Substitutions in a minibinder directed at YPD1

The target is the phosphorelay intermediate protein YPD1 from Saccharomycetales.

Target sequence: MSTIPSEIINWTILNEIISMDDDDSDFSKGLIIQFIDQAQTTFAQMQRQLDGEKNLTELDNLGHFLKGSSAALGLQRIAWVCERIQNLGRKMEHFFPNKTELVNTLSDKSIINGINIDEDDEEIKIQVDDKDENSIYLILIAKALNQSRLEFKLARIELSKYYNTNL

Starting binder sequence: MSPEAKKVLKELQDYLARAERLLKEVKSEETKEKIRIQMEAVRHLIKVLKKNPYSASVTRLASTLLGVITNPTNFNAKLDKENN

The predicted pose of the binder on its target:
């Protein structure tokens, strides 16, 4: 398992996209707004899988999909968590770090001052079931999905500061 | 224009053609507006690519960003909202 990036935004990547704004100052911001809607929808789709069908292949596909979009925009911690979800859905990984561990990797921990890092968490109702080998992967994906919600909140904070608007 | 940039330009133009057909078929005004915003972003990429027809970096980024703009998850999101 690779190490989670310490920076929320890879500014080398995002600055290249901003440089393509040219004479349209809203181009890169528009891509971010679209990504925000995409991420919210994808989190809801992942949650519906966890609450219902529990299809690991679908969770893999959703993780892969959001990984691609987040990485392309330089949202590298979100991309890292999405890659974990993809690999857990494929049963290629067998653990996921706890939230405290991951928060401690942030290069600027002051970003979490005054926020509730658990506010967007969904309760994990899936229990280990020795008769269902998928259950451990689903539990780990549920943990990763909650981490994705936090990383998404942190990215929105930093992007809102950059674009001087409530994203 | 480089051969790579010509390929990306065609992909951007093919998307616009498909999006025009989708606008005729989609009934939701919210979904139509999202498609129009995506098309505007793609038209912008075409403009930047034409201004930089030999830039490998602009060509690669335009291709990557087309993928972001046209992401199938956005299509699934539209279907979910219409069903609610």
């Amino acid at each position: 398992m690779s190490t989670i990036p310490s920076e929320i935004i890879n500014w080398t990547i995002l600055n290249e996209i901003i440089s393509m704004d040219d004479d349209d100052s809203d181009f890169s911001k528009g891509l971010i707004i679209q990504f925000i809607d995409q991420a919210q929808t994808t989190f809801a789709q992942m949650q519906r899988q966890l609450d219902g069908e529990k299809n690991l292949t679908e969770l893999d596909n959703l993780g892969h999909f959001l990984k691609g979009s987040s990485a392309a925009l330089g949202l590298q911690r979100i991309a890292w968590v999405c890659e974990r979800i993809q690999n857990l859905g494929r049963k290629m990984e067998h653990f996921f770090p706890n939230k405290t561990e991951l928060v401690n990797t942030l290069s600027d921990k002051s970003i979490i001052n005054g926020i509730n890092i658990d506010e967007d968490d969904e309760e994990i109702k899936i229990q280990v079931d020795d008769k269902d080998e998928n259950s451990i992967y689903l539990i780990l994906i549920a943990k990763a999905l909650n981490q994705s919600r936090l990383e998404f909140k942190l990215a929105r904070i930093e992007l809102s500061k950059y674009y001087n608007t409530n994203l | 224009m480089s051969p790579e940039a010509k390929k990306v330009l065609k992909e951007l133009q093919d998307y616009l053609a498909r999006a025009e057909r989708l606008l005729k078929e989609v009934k939701s005004e919210e979904t139509k507006e999202k498609i129009r915003i995506q098309m505007e972003a793609v038209r912008h990429l075409i403009k930047v690519l034409k201004k930089n027809p030999y830039s490998a970096s602009v060509t690669r980024l335009a291709s990557t960003l087309l993928g972001v703009i046209t992401n199938p998850t956005n299509f699934n999101a539209k279907l979910d909202k219409e069903n609610n």

All structures and effects on binding described here are computed predictions, not measurements.

(1) The first mutant introduces K51R and I69V into the starting binder, the initial template. K51, on helix 2, forms a salt bridge with target D22, while I69, on helix 3, rests against target L31 and hydrogen-bonds through its backbone to target Q34. The pair is predicted to impair binding and is dropped. Both polar interactions survive, but V69 no longer reaches L31. Lost hydrophobic contact is the likely cost, although neither substitution is tested alone.

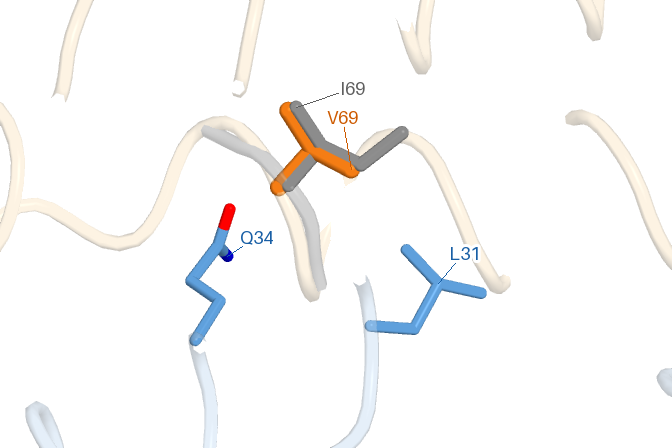
I69V beside target L31 and Q34, with the old side chain in gray, the new one in orange and target residues in blue. In every panel, a dashed line is a polar contact in that particular model; the text follows the consensus of the predictions, so the two can differ.

(2) N71R replaces a helix 3 asparagine that touches target Q38 and F65 and hydrogen-bonds to target S69. Predicted binding is essentially unchanged, and the template stays. R71 keeps only the F65 contact, which binder P72 and T73 lose. Gains elsewhere, including a salt bridge from binder R60 to target E16, may compensate.

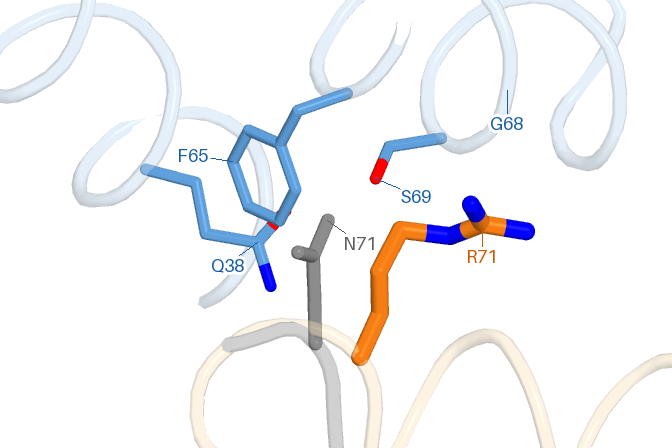
N71R with target Q38, F65, G68 and S69.

(3) K47N removes a helix 2 lysine paired with target D23, and I69V shortens the side chain lying against target L31. The mutant comes out behind in the prediction and is discarded. N47 has no stable partner, V69 loses L31, and binder H44 and K51 lose their bonds to target D21 and D22, respectively. Poorer charge pairing and looser packing could both contribute.

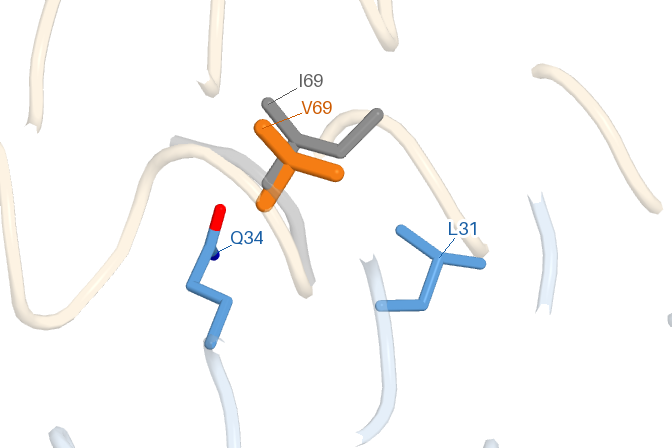
I69V near target L31 and Q34.

(4) L61Y and I69M both alter helix 3, where L61 lies against target E16, I17 and M20, and I69 meets target L31 and Q34. Predicted binding is far weaker, so the template is retained. The binder shifts, with Y61 contacting target I13, E16 and M20 and M69 only grazing the surface. The bulky tyrosine may fit poorly, but its effect cannot be separated from that of the methionine.

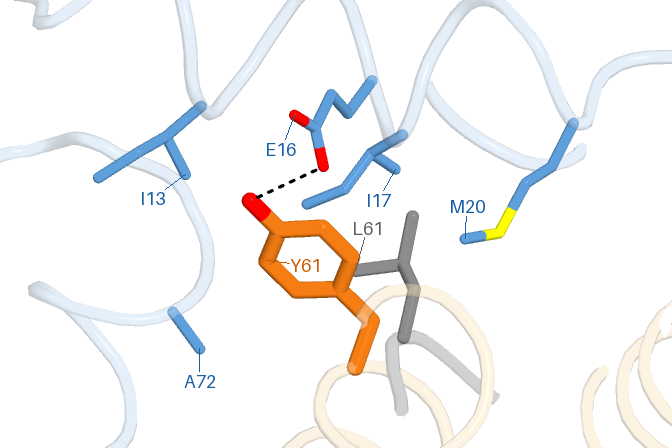
L61Y among target I13, E16, I17, M20 and A72.

(5) L61E alone replaces the leucine that contacts target E16, I17 and M20. It is disfavored by the calculation and is not kept. E61 touches only M20, and binder K47 loses its salt bridge to target D23. A carboxylate is probably ill suited to a largely nonpolar patch bordered by another glutamate.

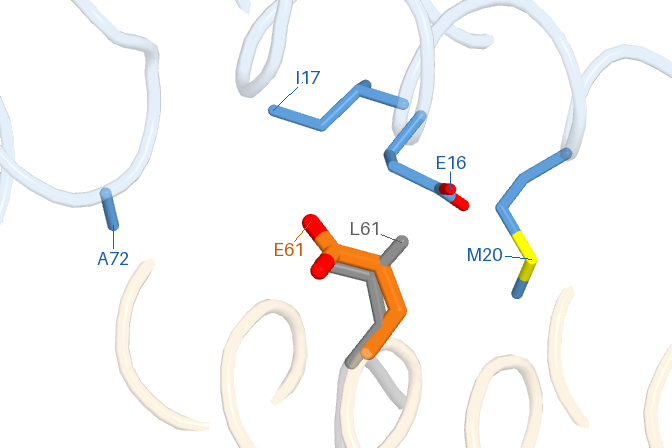
L61E with target E16, I17, M20 and A72.

(6) H44N is combined with K81R. H44, on helix 2, hydrogen-bonds to the backbone of target M20 and D21 and leans on target F27, whereas K81, on helix 3, has no lasting contact. This mutant is markedly inferior by the score and is set aside. The prediction cannot place it reliably on the target, so no new contacts can be assigned. Loss of the histidine ring is the more plausible cause, given its place in the interface.

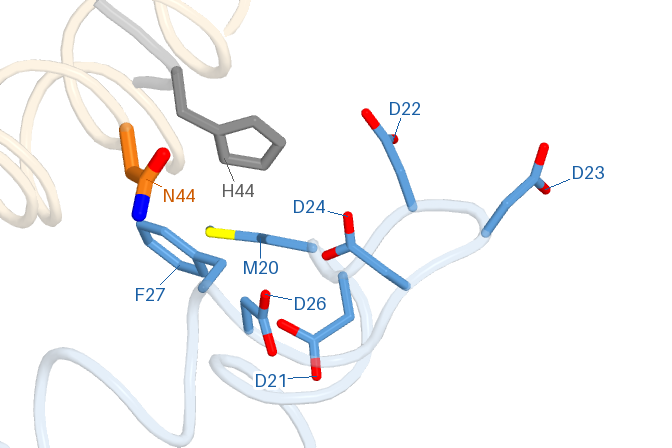
H44N with target M20 through D24, D26 and F27.

(7) P72V replaces a helix 3 proline that sits against target F65. The substitution is predicted to improve binding, and the mutant becomes the template. The binder settles into a shifted position in which V72 meets target Q38, while binder V58 and V68 reach target M20 and S69, respectively. Proline constrains the backbone and lacks an amide hydrogen, so removing it may let the helix seat more comfortably.

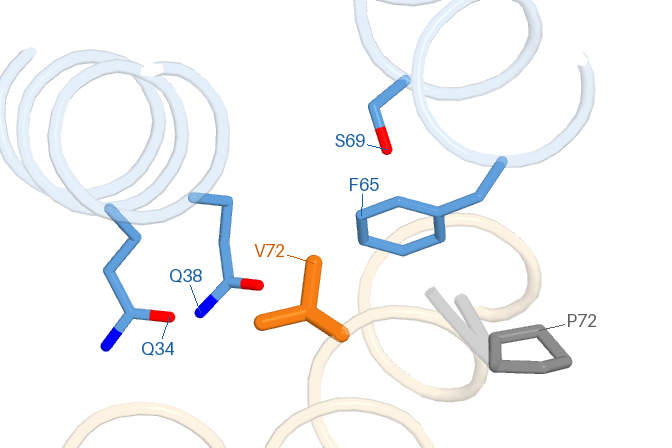
P72V, with the old binder overlaid on the new pose, near target Q34, Q38, F65 and S69.

(8) I37L changes a helix 2 residue in contact with target Q34. The mutant comes out about level in the prediction and is not adopted. L37 only brushes Q34, which suggests that close packing here contributes little.

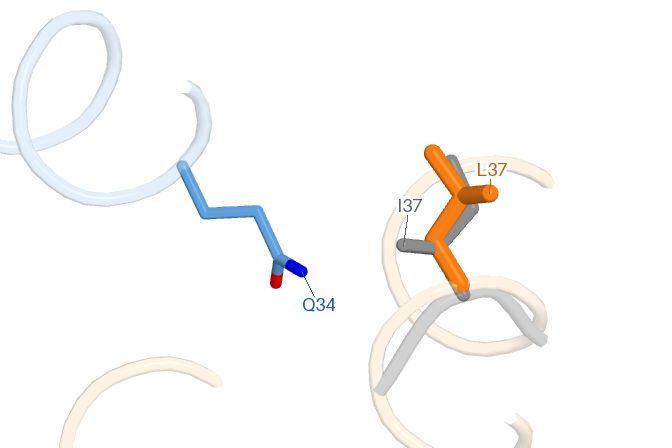
I37L beside target Q34.

(9) V48M on helix 2 and A62L on helix 3 enlarge side chains around target M20, which V48 contacts and A62 scarcely reaches. The calculation shows no clear preference, and the template stands. Both new residues touch M20, and M48 also meets target D22, but binder K51 loses a salt bridge to target D23. M20 may already be adequately covered.

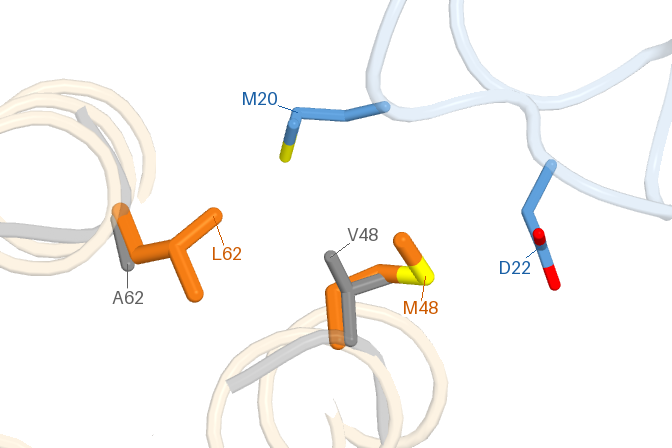
V48M and A62L with target M20 and D22.

(10) Q38R and V72W are introduced together. Binder Q38, on helix 2, hydrogen-bonds to target Q34, and V72 rests on the target's own Q38. Predicted binding is stronger, and both substitutions enter the template. R38 keeps the bond to Q34, while W72 lies among target L31, Q34, F35, Q38, F65, S69 and L73 and hydrogen-bonds to S69. The large indole probably supplies the gain by filling a partly hydrophobic site between target helices, although it is not tested alone.

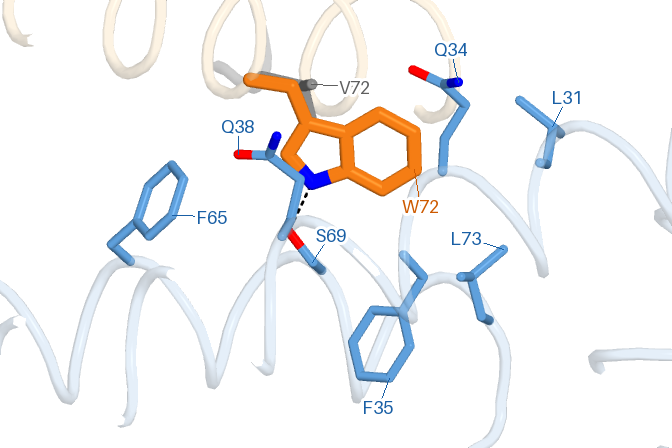
V72W among target L31, Q34, F35, Q38, F65, S69 and L73.

(11) H44Y is paired with R60K. H44 bonds to the backbone of target M20 and D21 and touches target D24 and F27, while R60, on helix 3, has no persistent partner. The mutant is comparable by the score, leaving the template in place. Y44 contacts F27 and bonds to the backbone of target M20 and D22, and K60 stays free. Another ring with a hydrogen-bond donor appears able to stand in for histidine.

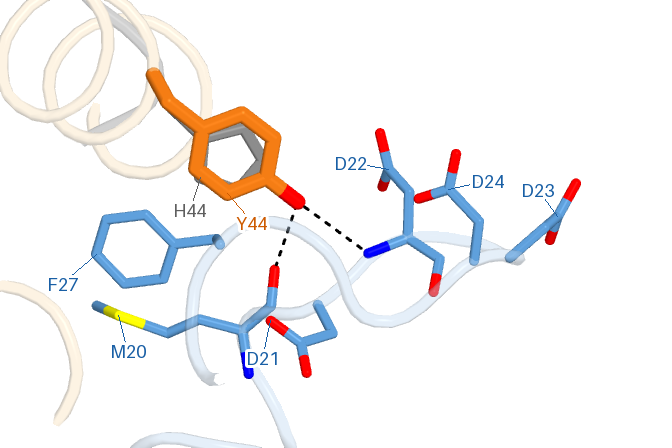
H44Y with target M20 through D24 and F27.

(12) K34N removes a helix 2 lysine that forms a salt bridge with target D37. Predicted binding hardly moves, and K34 is retained. N34 hydrogen-bonds to target Q34 instead, and binder R38 also settles against that glutamine. Either these contacts offset the loss or the salt bridge is worth little.

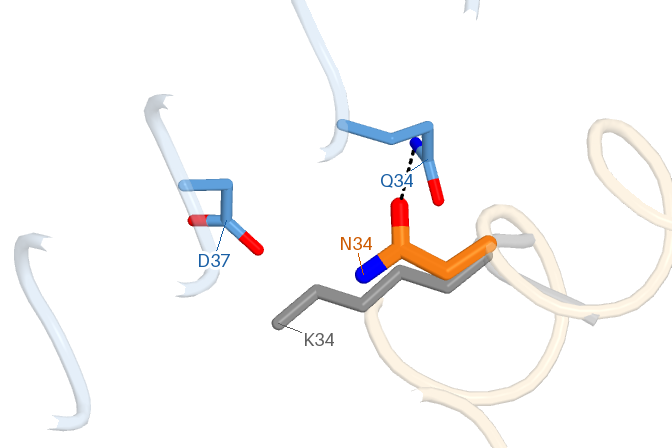
K34N near target Q34 and D37.

(13) R38L replaces the arginine bonded to target Q34, and A62V enlarges the alanine at the edge of target M20. The pair is neither favored nor disfavored by the calculation and is not carried forward. L38 lies against Q34, V62 still only skims M20, and binder K47 loses its bridge to target D23. The hydrogen bond from R38 thus seems dispensable, which supports W72 as the source of the gain in mutant 10.

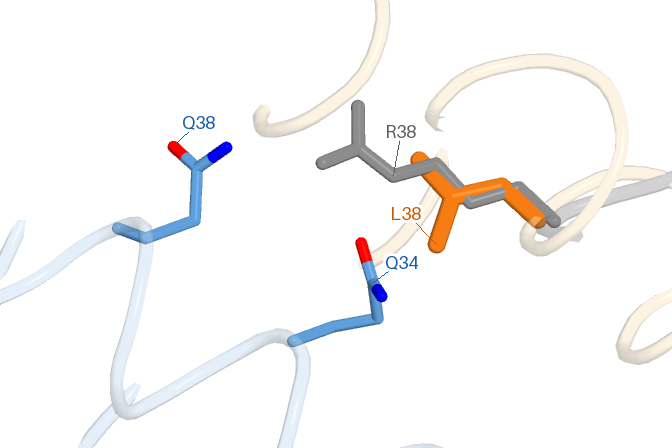
R38L beside target Q34 and Q38.

(14) N71D and F75E add negative charges to helix 3, where N71 touches target F65 and F75 covers target T41, L62 and F65. The prediction puts this mutant roughly even with the template, which is kept. Both new residues contact F65, and E75 hydrogen-bonds to target Q45. That bond may help balance the reduced packing and the loss of the bond between binder W72 and target S69.

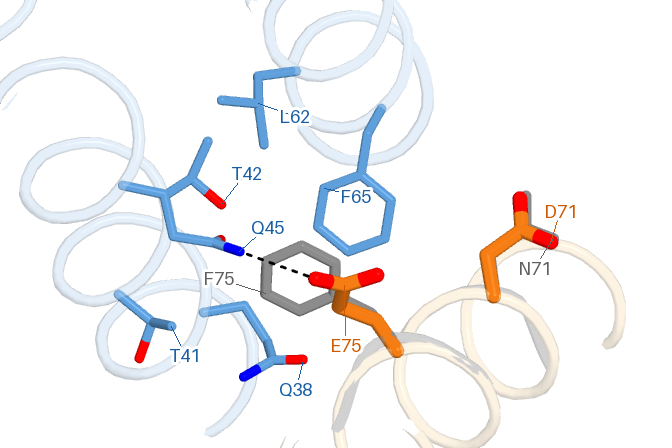
F75E and N71D with target Q38, T41, T42, Q45, L62 and F65.

(15) R38Q and A41S alter helix 2, where R38 bonds to target Q34 and A41 abuts target F27. Little change in binding is predicted, and neither is adopted. The restored glutamine makes only glancing contact, while S41 gives up F27 and hydrogen-bonds to Q34, possibly taking over the arginine's role.

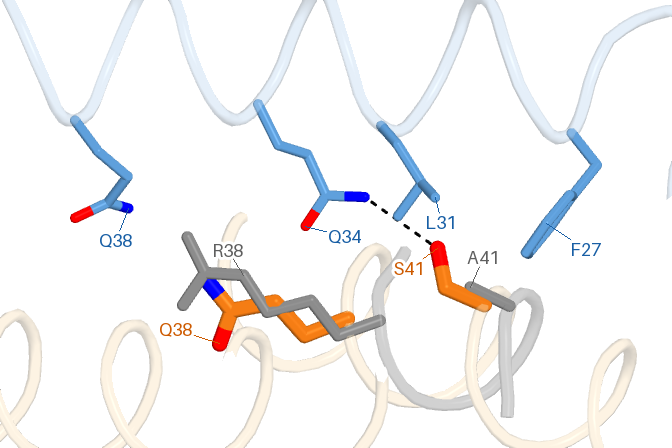
A41S and R38Q with target F27, L31, Q34 and Q38.

(16) K51S and L61I replace a lysine paired with target D22 and D23 and a leucine contacting target E16, I17 and M20. By the score the mutant is about equivalent, so the template remains. S51 has no stable contact, but binder K47 switches from D23 to D22, perhaps compensating. I61 loses I17 yet keeps E16 and M20, suggesting that a similarly sized aliphatic residue suffices.

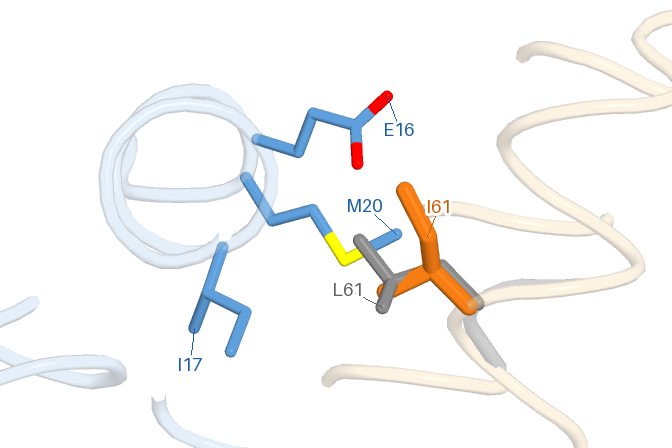
L61I with target E16, I17 and M20.

(17) L45V shortens a helix 2 residue resting on target F27, and V68T places a hydroxyl on a helix 3 residue next to target S69. Predicted binding stays much the same, and the template is unchanged. V45 contacts target M20 as well as F27, while T68 lightly touches target S69 and A72. Preserved nonpolar contact with F27 may explain the tolerance.

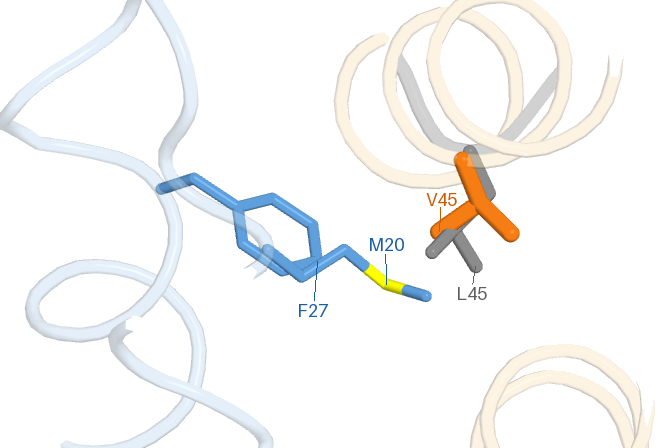
L45V beside target M20 and F27.

The best design is mutant 10, which carries Q38R and P72W relative to the starting binder and comes out far ahead of it in the prediction, with a confidently modelled interface.

Final binder sequence: MSPEAKKVLKELQDYLARAERLLKEVKSEETKEKIRIRMEAVRHLIKVLKKNPYSASVTRLASTLLGVITNWTNFNAKLDKENN

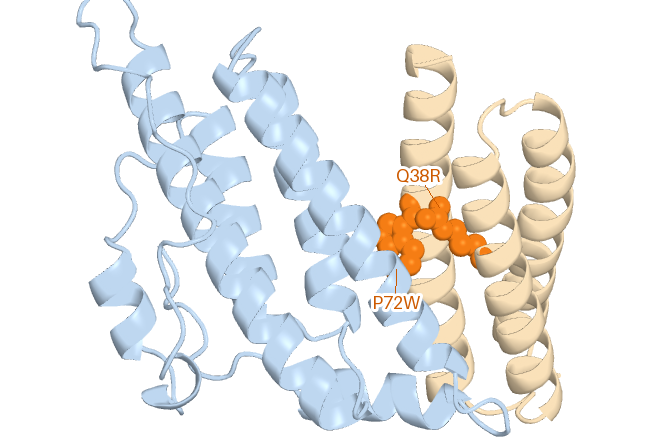
The final complex, with the target in pale blue, the binder in pale orange and the side chains that differ from the start as orange spheres.

The predictions favor a binder that fills the site lined by target L31, F35, F65 and L73. At binder position 72, valine is preferred to proline, and the best design has tryptophan. Around target I17, M20, F27 and L31, the favored designs place aliphatic side chains at binder positions 45, 48, 61, 65 and 69. Leucine or isoleucine suits position 61, and isoleucine is the safest choice at 69, although its replacements are tested only in pairs. Binder position 44 appears to need a hydrogen-bonding ring, histidine or tyrosine, that reaches both target F27 and the backbone near target M20.

Binder lysines 34, 47 and 51 complement target D37, D23 and D22, but individual salt bridges can be lost at little predicted cost. Binder positions 38, 71 and 75 also tolerate varied chemistry, and added bulk at 48 and 62 brings no computed gain. The predictions argue against glutamate at 61 and proline at 72 and, on the less direct evidence of paired substitutions, against tyrosine at 61, asparagine at 44, and valine or methionine at 69.